# Reading a nanobody interface with an HMG box protein

The target, an HMG box domain-containing protein from Oikopleura dioica (possibly just one domain of it): MGRAKKDPNAPKRPQTAFFLFAADNRADAKKCLPEGSRVSEVAKKLGVMWKEVDAKTKEKYQSQAEENKAKYAEEMEAYRNSQAVTANDSE

The starting binder, a nanobody: QVQLQESGGGLVQPGGSLRLSCAASGTTVSTHPMGWYRQAPGKERELVASIFTKGFPLYAESVEGRFTISRDNVKNTLYLQMNSLKPEDTAMYYCRDFDSNSWGQGTQVTVSS

The predicted pose of the binder on its target:
Amino acid sequence: MGRAKKDPNAPKRPQTAFFLFAADNRADAKKCLPEGSRVSEVAKKLGVMWKEVDAKTKEKYQSQAEENKAKYAEEMEAYRNSQAVTANDSE
Amino acid sequence: QVQLQESGGGLVQPGGSLRLSCAASGTTVSTHPMGWYRQAPGKERELVASIFTKGFPLYAESVEGRFTISRDNVKNTLYLQMNSLKPEDTAMYYCRDFDSNSWGQGTQVTVSS
Repeated sequence: MGRAKKDPNAPKRPQTAFFLFAADNRADAKKCLPEGSRVSEVAKKLGVMWKEVDAKTKEKYQSQAEENKAKYAEEMEAYRNSQAVTANDSE
Repeated sequence: QVQLQESGGGLVQPGGSLRLSCAASGTTVSTHPMGWYRQAPGKERELVASIFTKGFPLYAESVEGRFTISRDNVKNTLYLQMNSLKPEDTAMYYCRDFDSNSWGQGTQVTVSS
């Protein structure tokens, strides 16, 4: 599905399972790294953690991502219907 | 005031095991990240293991698969289970509270035949 960059009322794209996990843990990752560590180093550590997370936790975030994806699909359908007949974003 | 007290260090033969404890007061081990560091003579203090607020561990590559960090929220205590110990693991081990940036006084681990 394409990004609806111009319409602030369009539904936001759902986050992936990894992104949800990373969001939960990003602040802690920053605290555990040396002061001044780059954003790329924080992301690398979160990626390593995600690869090692147990199956139950991975399934939890995957389920949350699937729920958000399903909700987005419903919201997007409703949004498209509200734009019905002609999709003219300049109005 | 945050106070951290390590214990459980000692002398052990290569291949042996030890369990370190860090009793905490003035802080809660489950509400922010905690970690274990070590410092060998003449070397800089290095992060060995950390446990995040949500309970996810992160390990230094040198100890992955041999060490396990955990916590007991009832006893307000952080643990480091160290298995398959090597002479290279010989160091003073320190507990750290990342939120207050507090350290314990350390417990010595010596791995020697």

The site is mostly helical. It includes the target's acidic Asp24 and Asp28, basic Lys31 and Lys45, and nonpolar Phe21, Ala29, Cys32 and Met49. Numbering runs sequentially along each chain, without an antibody scheme.

All structures and binding changes here are computed predictions, not observations. Each design is compared with the parent, the best design so far, and its substitutions are dropped unless it becomes the new parent.

## The CDR2 region

Q: If the binder's Tyr59 to Gly substitution is made, would you predict stronger or weaker binding?

A: Much weaker, and the model cannot place the binder confidently. Tyr59 has no consistent target contact, so contacts do not explain this. Glycine may loosen the backbone next to the interface.

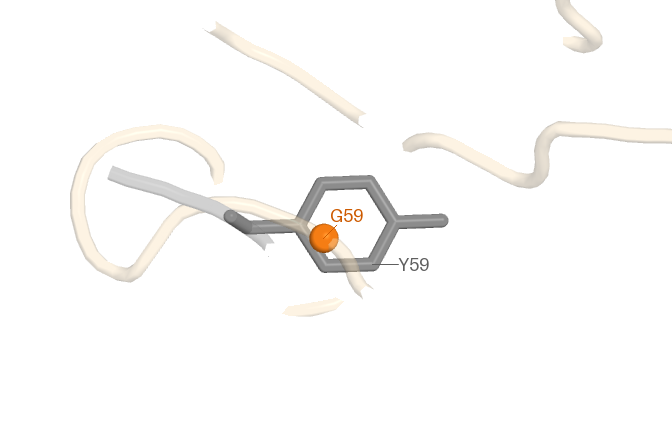
Tyr59 to Gly, with no target residue close enough to draw; close-ups show old side chains gray, new ones orange and target residues blue. Each close-up shows one of several predicted models, with close polar atoms joined by dashes; the text goes by what most predictions agree on, which may be fewer bonds.

Q: Does Pro57 to Thr cost us any predicted binding?

A: Yes, a great deal, and no reliable complex emerges. Pro57 only grazes the target's Met49, so its value may lie in the proline ring restraining CDR2.

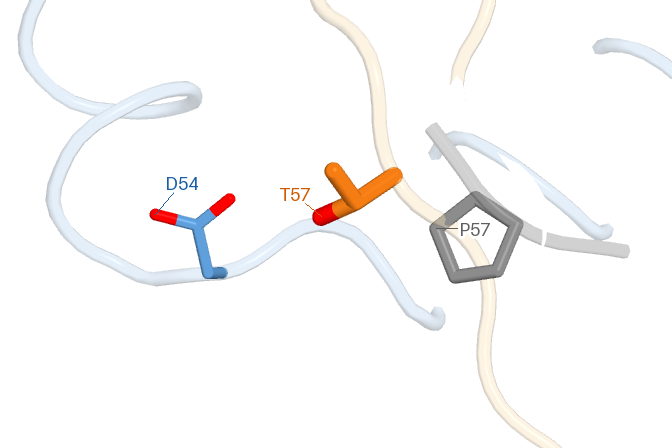
Pro57 to Thr, near the target's Asp54.

Q: Is Phe52 to Tyr, with Leu58 to Thr, expected to increase affinity?

A: No; about the same affinity is expected. The binder shifts. Tyr52 keeps the target's Asp28 and Met49 but loses Phe52's contacts with Asn25, Ala29 and Cys32. Position 58 trades the target's Lys45 and Met49 for Glu52 and Val53. The binder's Glu64 also moves away from the like-charged target Glu52, so gains and losses may cancel.

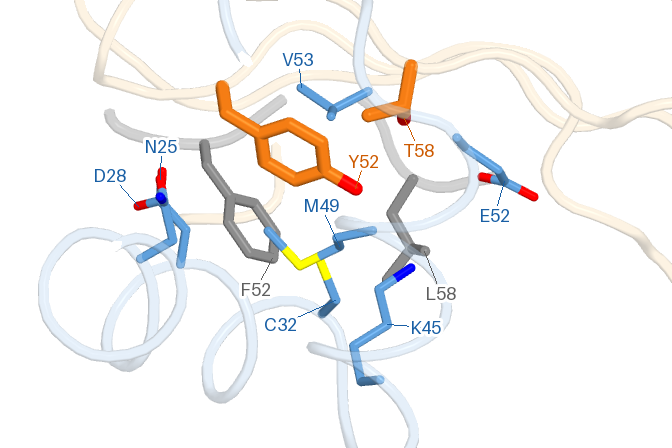
Phe52 to Tyr and Leu58 to Thr, with target residues including Asp28, Met49, Glu52 and Val53.

## Around the target's Asp28, Lys31 and Cys32

Q: Does Phe98 to Met, in CDR3, sacrifice modelled binding strength?

A: Yes, strength is sacrificed. Phe98 rests against the target's Lys31 and Cys32, whereas Met98 keeps only Cys32. The binder's Pro33 loses Lys31 too. A flexible methionine may support that lysine's hydrocarbon stem less well.

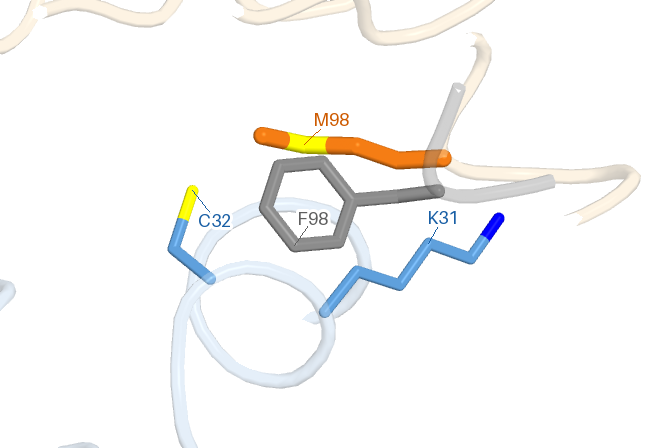
Phe98 to Met, beside the target's Lys31 and Cys32.

Q: How does predicted binding shift, if at all, with Phe52 to Val and Asp99 to Glu?

A: It shifts sharply downward, leaving the binding geometry uncertain. Valine may be too short for Phe52's patch around the target's Ala29 and Met49. Glutamate keeps the charge but could misalign Asp99's salt bridge to the target's Lys31. Either may be responsible.

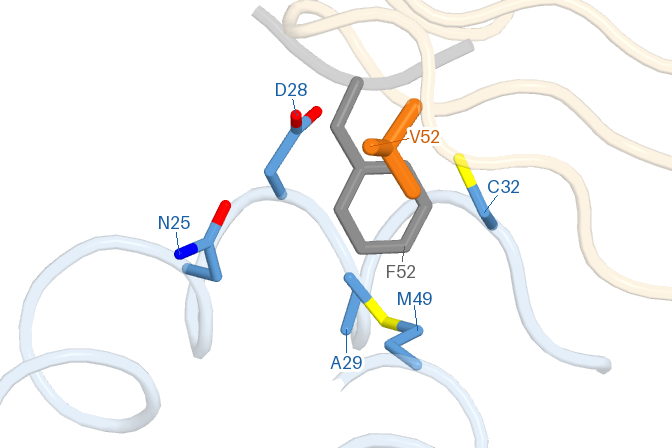
Phe52 to Val, with the target's Asn25, Asp28, Ala29, Cys32 and Met49.

Q: Going by the model, should Thr53 to Glu with Phe56 to Leu be avoided?

A: Yes, predicted binding drops steeply, with no dependable placement. Thr53 hydrogen-bonds to the target's Asp28, which would probably repel glutamate. Leucine also removes the ring that lies against the target's Phe21, Asn25, Met49, Val53 and Thr57. This design cannot separate the effects.

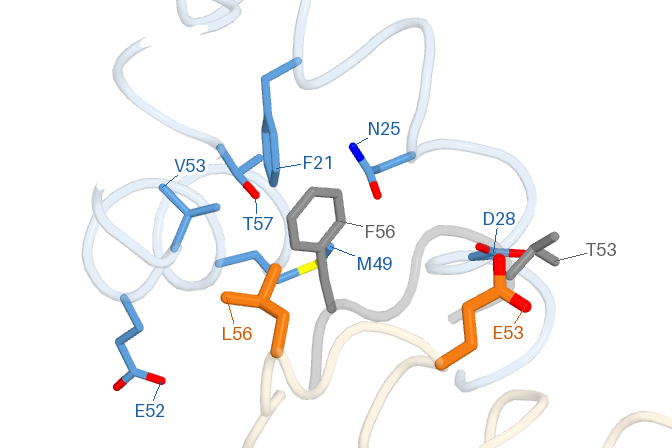
Thr53 to Glu and Phe56 to Leu, with target residues including Phe21, Asp28 and Met49.

Q: With Pro33 to Val, in CDR1, would you predict a stronger or weaker binder?

A: Stronger, and this design becomes the parent. Like proline, valine touches the target's Asp28 and Lys31. The binder's Thr53 now adds packing against Asp28, and Asp99 against Lys31. The compact, branched side chain may help its neighbours settle closer.

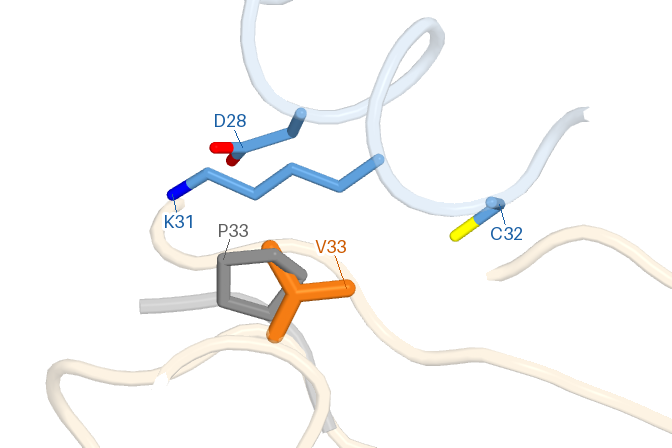
Pro33 to Val, beside the target's Asp28, Lys31 and Cys32.

Q: Does Asp99 to Tyr cost us anything in predicted binding?

A: Yes, much is lost, and the model finds no convincing arrangement. Asp99 both nestles against the target's Lys31 and pairs with its charge. Neutral, bulky tyrosine cannot form that salt bridge, which probably explains the loss.

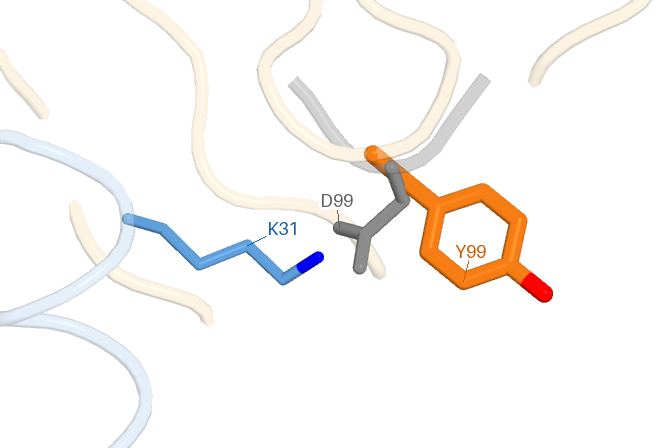
Asp99 to Tyr, beside the target's Lys31.

## Side chains of CDR2 and CDR3

Q: Is Ser50 to Trp, with Leu58 to Met, expected to increase affinity?

A: No; a large decrease is expected, with no trustworthy complex. Ser50 just brushes the target's Cys32, and tryptophan may crowd that space. Methionine could also disturb Leu58's fit against the target's Lys45 and Met49. Neither is tested alone.

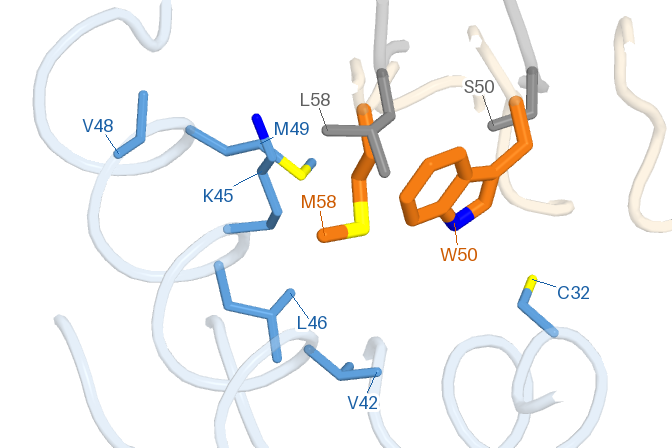
Ser50 to Trp and Leu58 to Met, with target residues including Cys32, Lys45 and Met49.

Q: Does Phe52 to Ala, with Leu58 to Val, sacrifice predicted strength?

A: Yes, heavily, and the binder's position becomes uncertain. Both original side chains touch the target's Met49. Shortening them together plausibly leaves too little nonpolar surface to cover it.

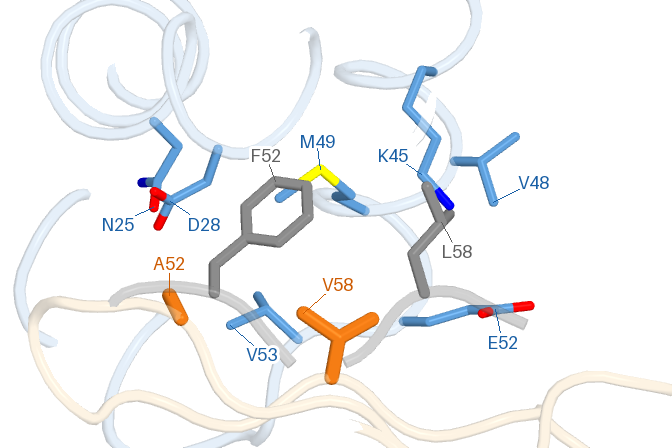
Phe52 to Ala and Leu58 to Val, with target residues including Asn25, Asp28, Lys45 and Met49.

Q: How does modelled binding shift, if at all, with Lys54 to Asn and Asp99 to Trp?

A: It shifts far downward, without a confidently docked structure. Lys54 lies against the target's Asp24, and Asp99 pairs with the target's Lys31, so both lose a complementary charge. The earlier tyrosine result suggests that changing Asp99 could suffice, leaving the role of Lys54 open.

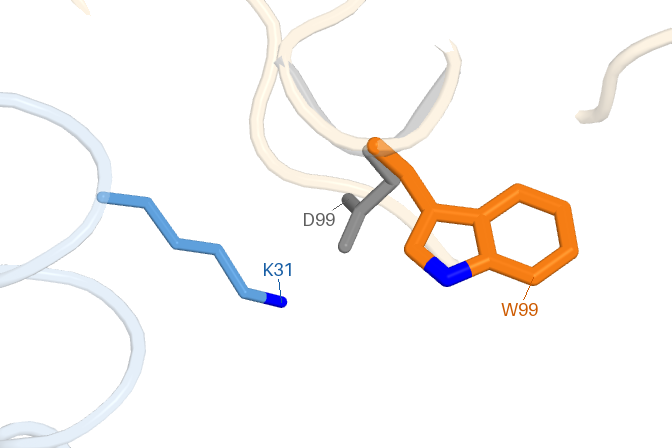
Asp99 to Trp near the target's Lys31, with the variant laid onto the parent's pose.

Q: Should Phe98 to Tyr with Asp99 to Val be avoided, according to the predictions?

A: Yes, predicted binding drops greatly. Tyr98 preserves the contacts with the target's Lys31 and Cys32, but Val99 has no stable partner. The missing salt bridge is the likelier cause, although tyrosine's own effect is not isolated.

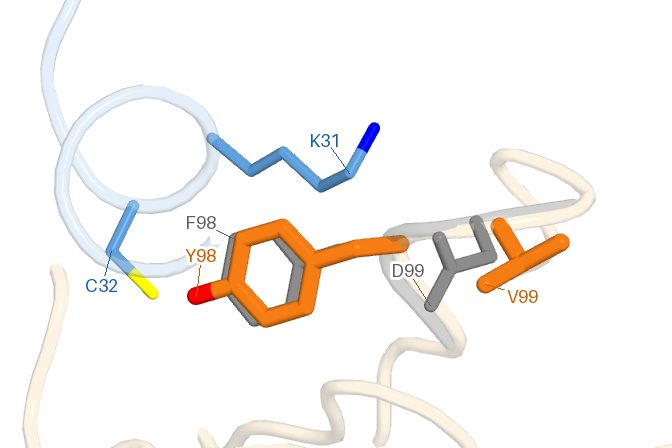
Phe98 to Tyr and Asp99 to Val, beside the target's Lys31 and Cys32.

## The target surface from Phe21 to Cys32

Q: If Val33 to Lys is made, would you predict stronger or weaker binding?

A: Much weaker, and the model settles on no reliable fit. Val33 sits against the target's Asp28 and Lys31. Lysine might seem a partner for the aspartate, but it may be too long here and repelled by Lys31.

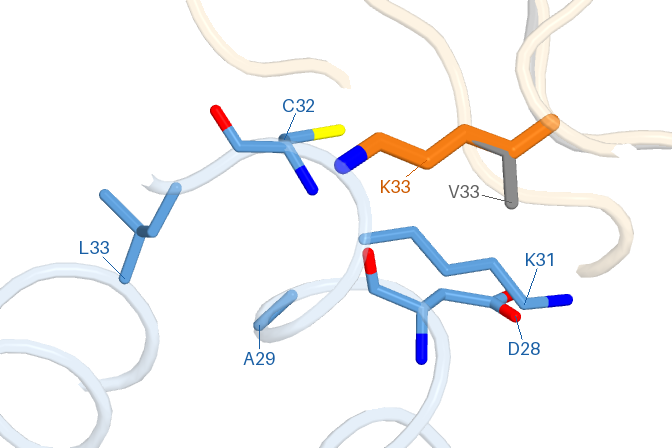
Val33 to Lys, laid onto the parent's pose, with target residues including Asp28, Lys31 and Cys32.

Q: Does Phe56 to Leu, by itself, cost us any predicted binding?

A: Yes, the loss is large. Leucine keeps the target's Phe21 and Thr57 but gives up Asn25, Met49 and Val53. The binder's Lys54 also leaves the target's Asp24, and Leu58 leaves the target's Lys45. Being nonpolar seems insufficient: the broad ring apparently helps seat CDR2.

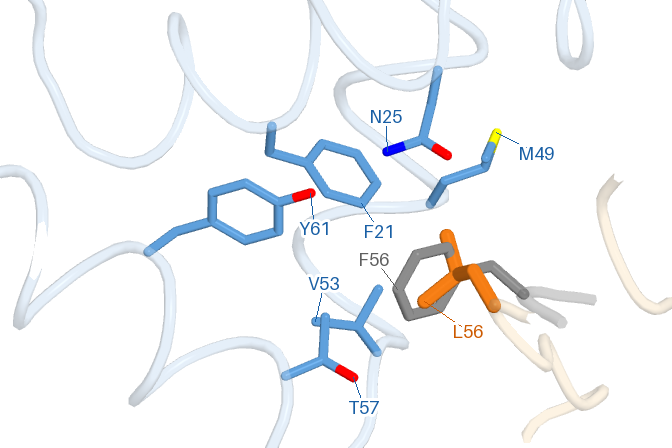
Phe56 to Leu, with target residues including Phe21, Asn25, Met49, Val53 and Thr57.

Q: Is Val33 to Ala, with Lys54 to Ser, expected to increase affinity?

A: No; a steep decrease is expected, and the complex is unresolved. Alanine offers less surface to the target's Asp28 and Lys31, while serine removes the positive charge beside the target's Asp24. Either or both could matter.

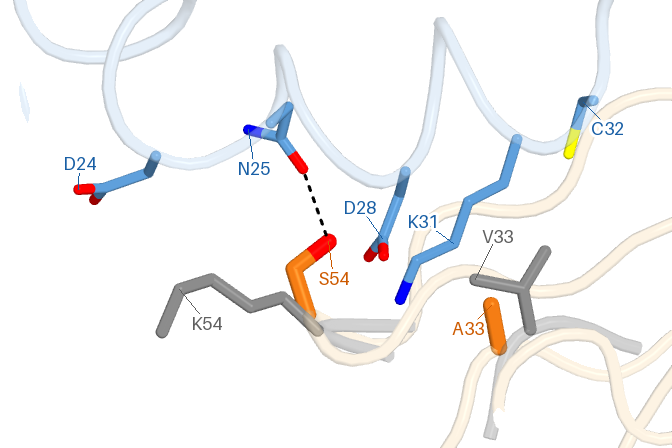
Val33 to Ala and Lys54 to Ser, with target residues including Asp24, Asp28 and Lys31.

Q: Does Thr53 to Gly sacrifice computed binding strength?

A: Yes, severely, leaving no credible bound arrangement. Thr53 packs against the target's Asp28 and hydrogen-bonds to it through backbone and side chain. Glycine removes the hydroxyl and may make the backbone too mobile to hold its own bond.

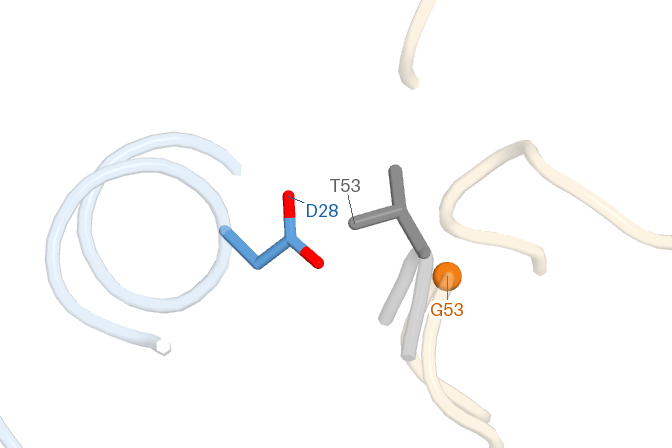
Thr53 to Gly, beside the target's Asp28.

Q: How does predicted binding shift, if at all, with Phe52 to Leu and Phe98 to Val?

A: It shifts upward, and this design becomes the parent. Leu52 keeps the target's Asp28, Ala29 and Met49 while releasing Asn25 and Cys32. Val98 retains the target's Lys31 and Cys32. The binder's Tyr37 gains a hydrogen bond to the Cys32 backbone, Ser50 presses against Cys32, and Leu58 reaches Ala29.

The binder's Val33 and Asp99 lose packing against the target's Lys31, but the salt bridge survives. Smaller side chains may let the helix sit closer, though neither substitution can be credited alone.

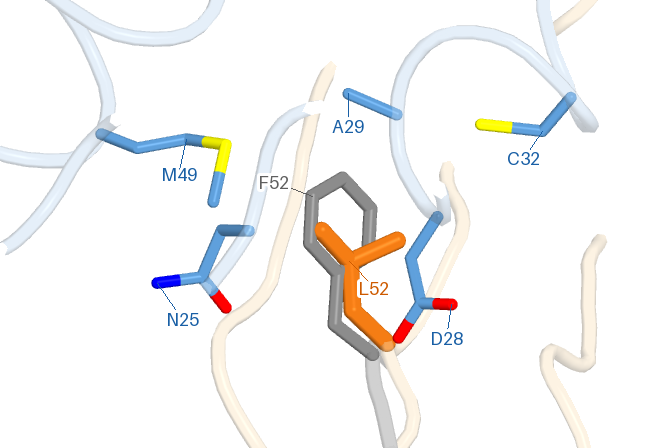
Phe52 to Leu, with the target's Asn25, Asp28, Ala29, Cys32 and Met49.

Q: On predicted binding, should Val33 to Met be avoided?

A: Yes, it drops, even though methionine extends valine's contact with the target's Asp28 to Lys31 and Cys32, and the binder's Leu47 gains the target's Leu33. Meanwhile the binder's Ser50 loses Cys32, Thr53 loses its packing against Asp28, and Tyr59 loses a backbone hydrogen bond to the target's Lys45. The longer side chain may displace CDR2.

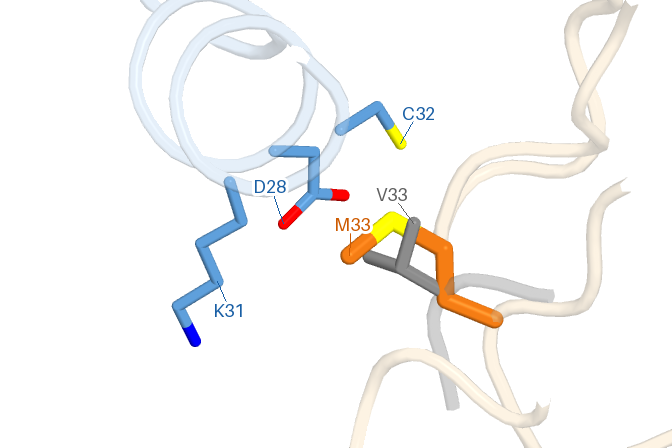
Val33 to Met, beside the target's Asp28, Lys31 and Cys32.

Q: With Leu52 to Asn, would you predict a stronger or weaker binder?

A: Much weaker. Asparagine still touches the target's Asp28 and gains a hydrogen bond to Asn25, but abandons Ala29 and Met49. The binder's Phe56 picks up the target's Met49, yet Thr53 loses all its contacts with Asp28. The new polar bond apparently cannot repay those losses.

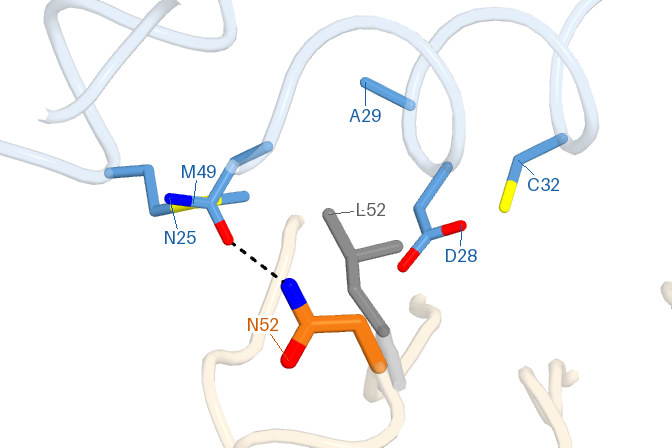
Leu52 to Asn, with the target's Asn25, Asp28, Ala29, Cys32 and Met49.

## What this target wants from a binder

The best design carries Pro33 to Val, Phe52 to Leu and Phe98 to Val. It is predicted to bind far better than the start, and its modelled interface is moderately confident.

Its sequence: QVQLQESGGGLVQPGGSLRLSCAASGTTVSTHVMGWYRQAPGKERELVASILTKGFPLYAESVEGRFTISRDNVKNTLYLQMNSLKPEDTAMYYCRDVDSNSWGQGTQVTVSS

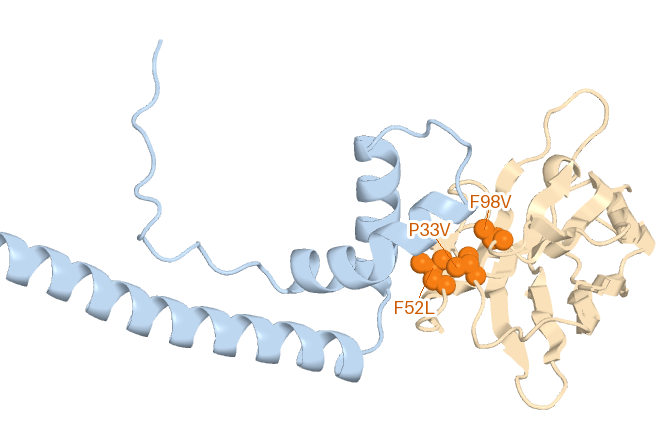
The final complex, with the target pale blue, the binder pale orange and side chains that differ from the start as orange spheres.

The predictions favor a binder with Thr53 hydrogen-bonded to the target's Asp28, an aspartate at 99 paired with the target's Lys31, and a broad ring at 56 against the target's Phe21. They favor compact valine at 33, and Leu52 together with Val98. Leu52 and Leu58 cover the target's Ala29 and Met49. Ser50 and Tyr37 meet the target's Cys32 and Lys54 meets its Asp24, though their individual worth is untested.

The predictions argue against long side chains at 33, asparagine at 52, glycine at 53, leucine at 56, methionine at 98 and loss of the charge at 99. They also favor keeping the binder's Pro57 and Tyr59, which may matter more for shape than for contact.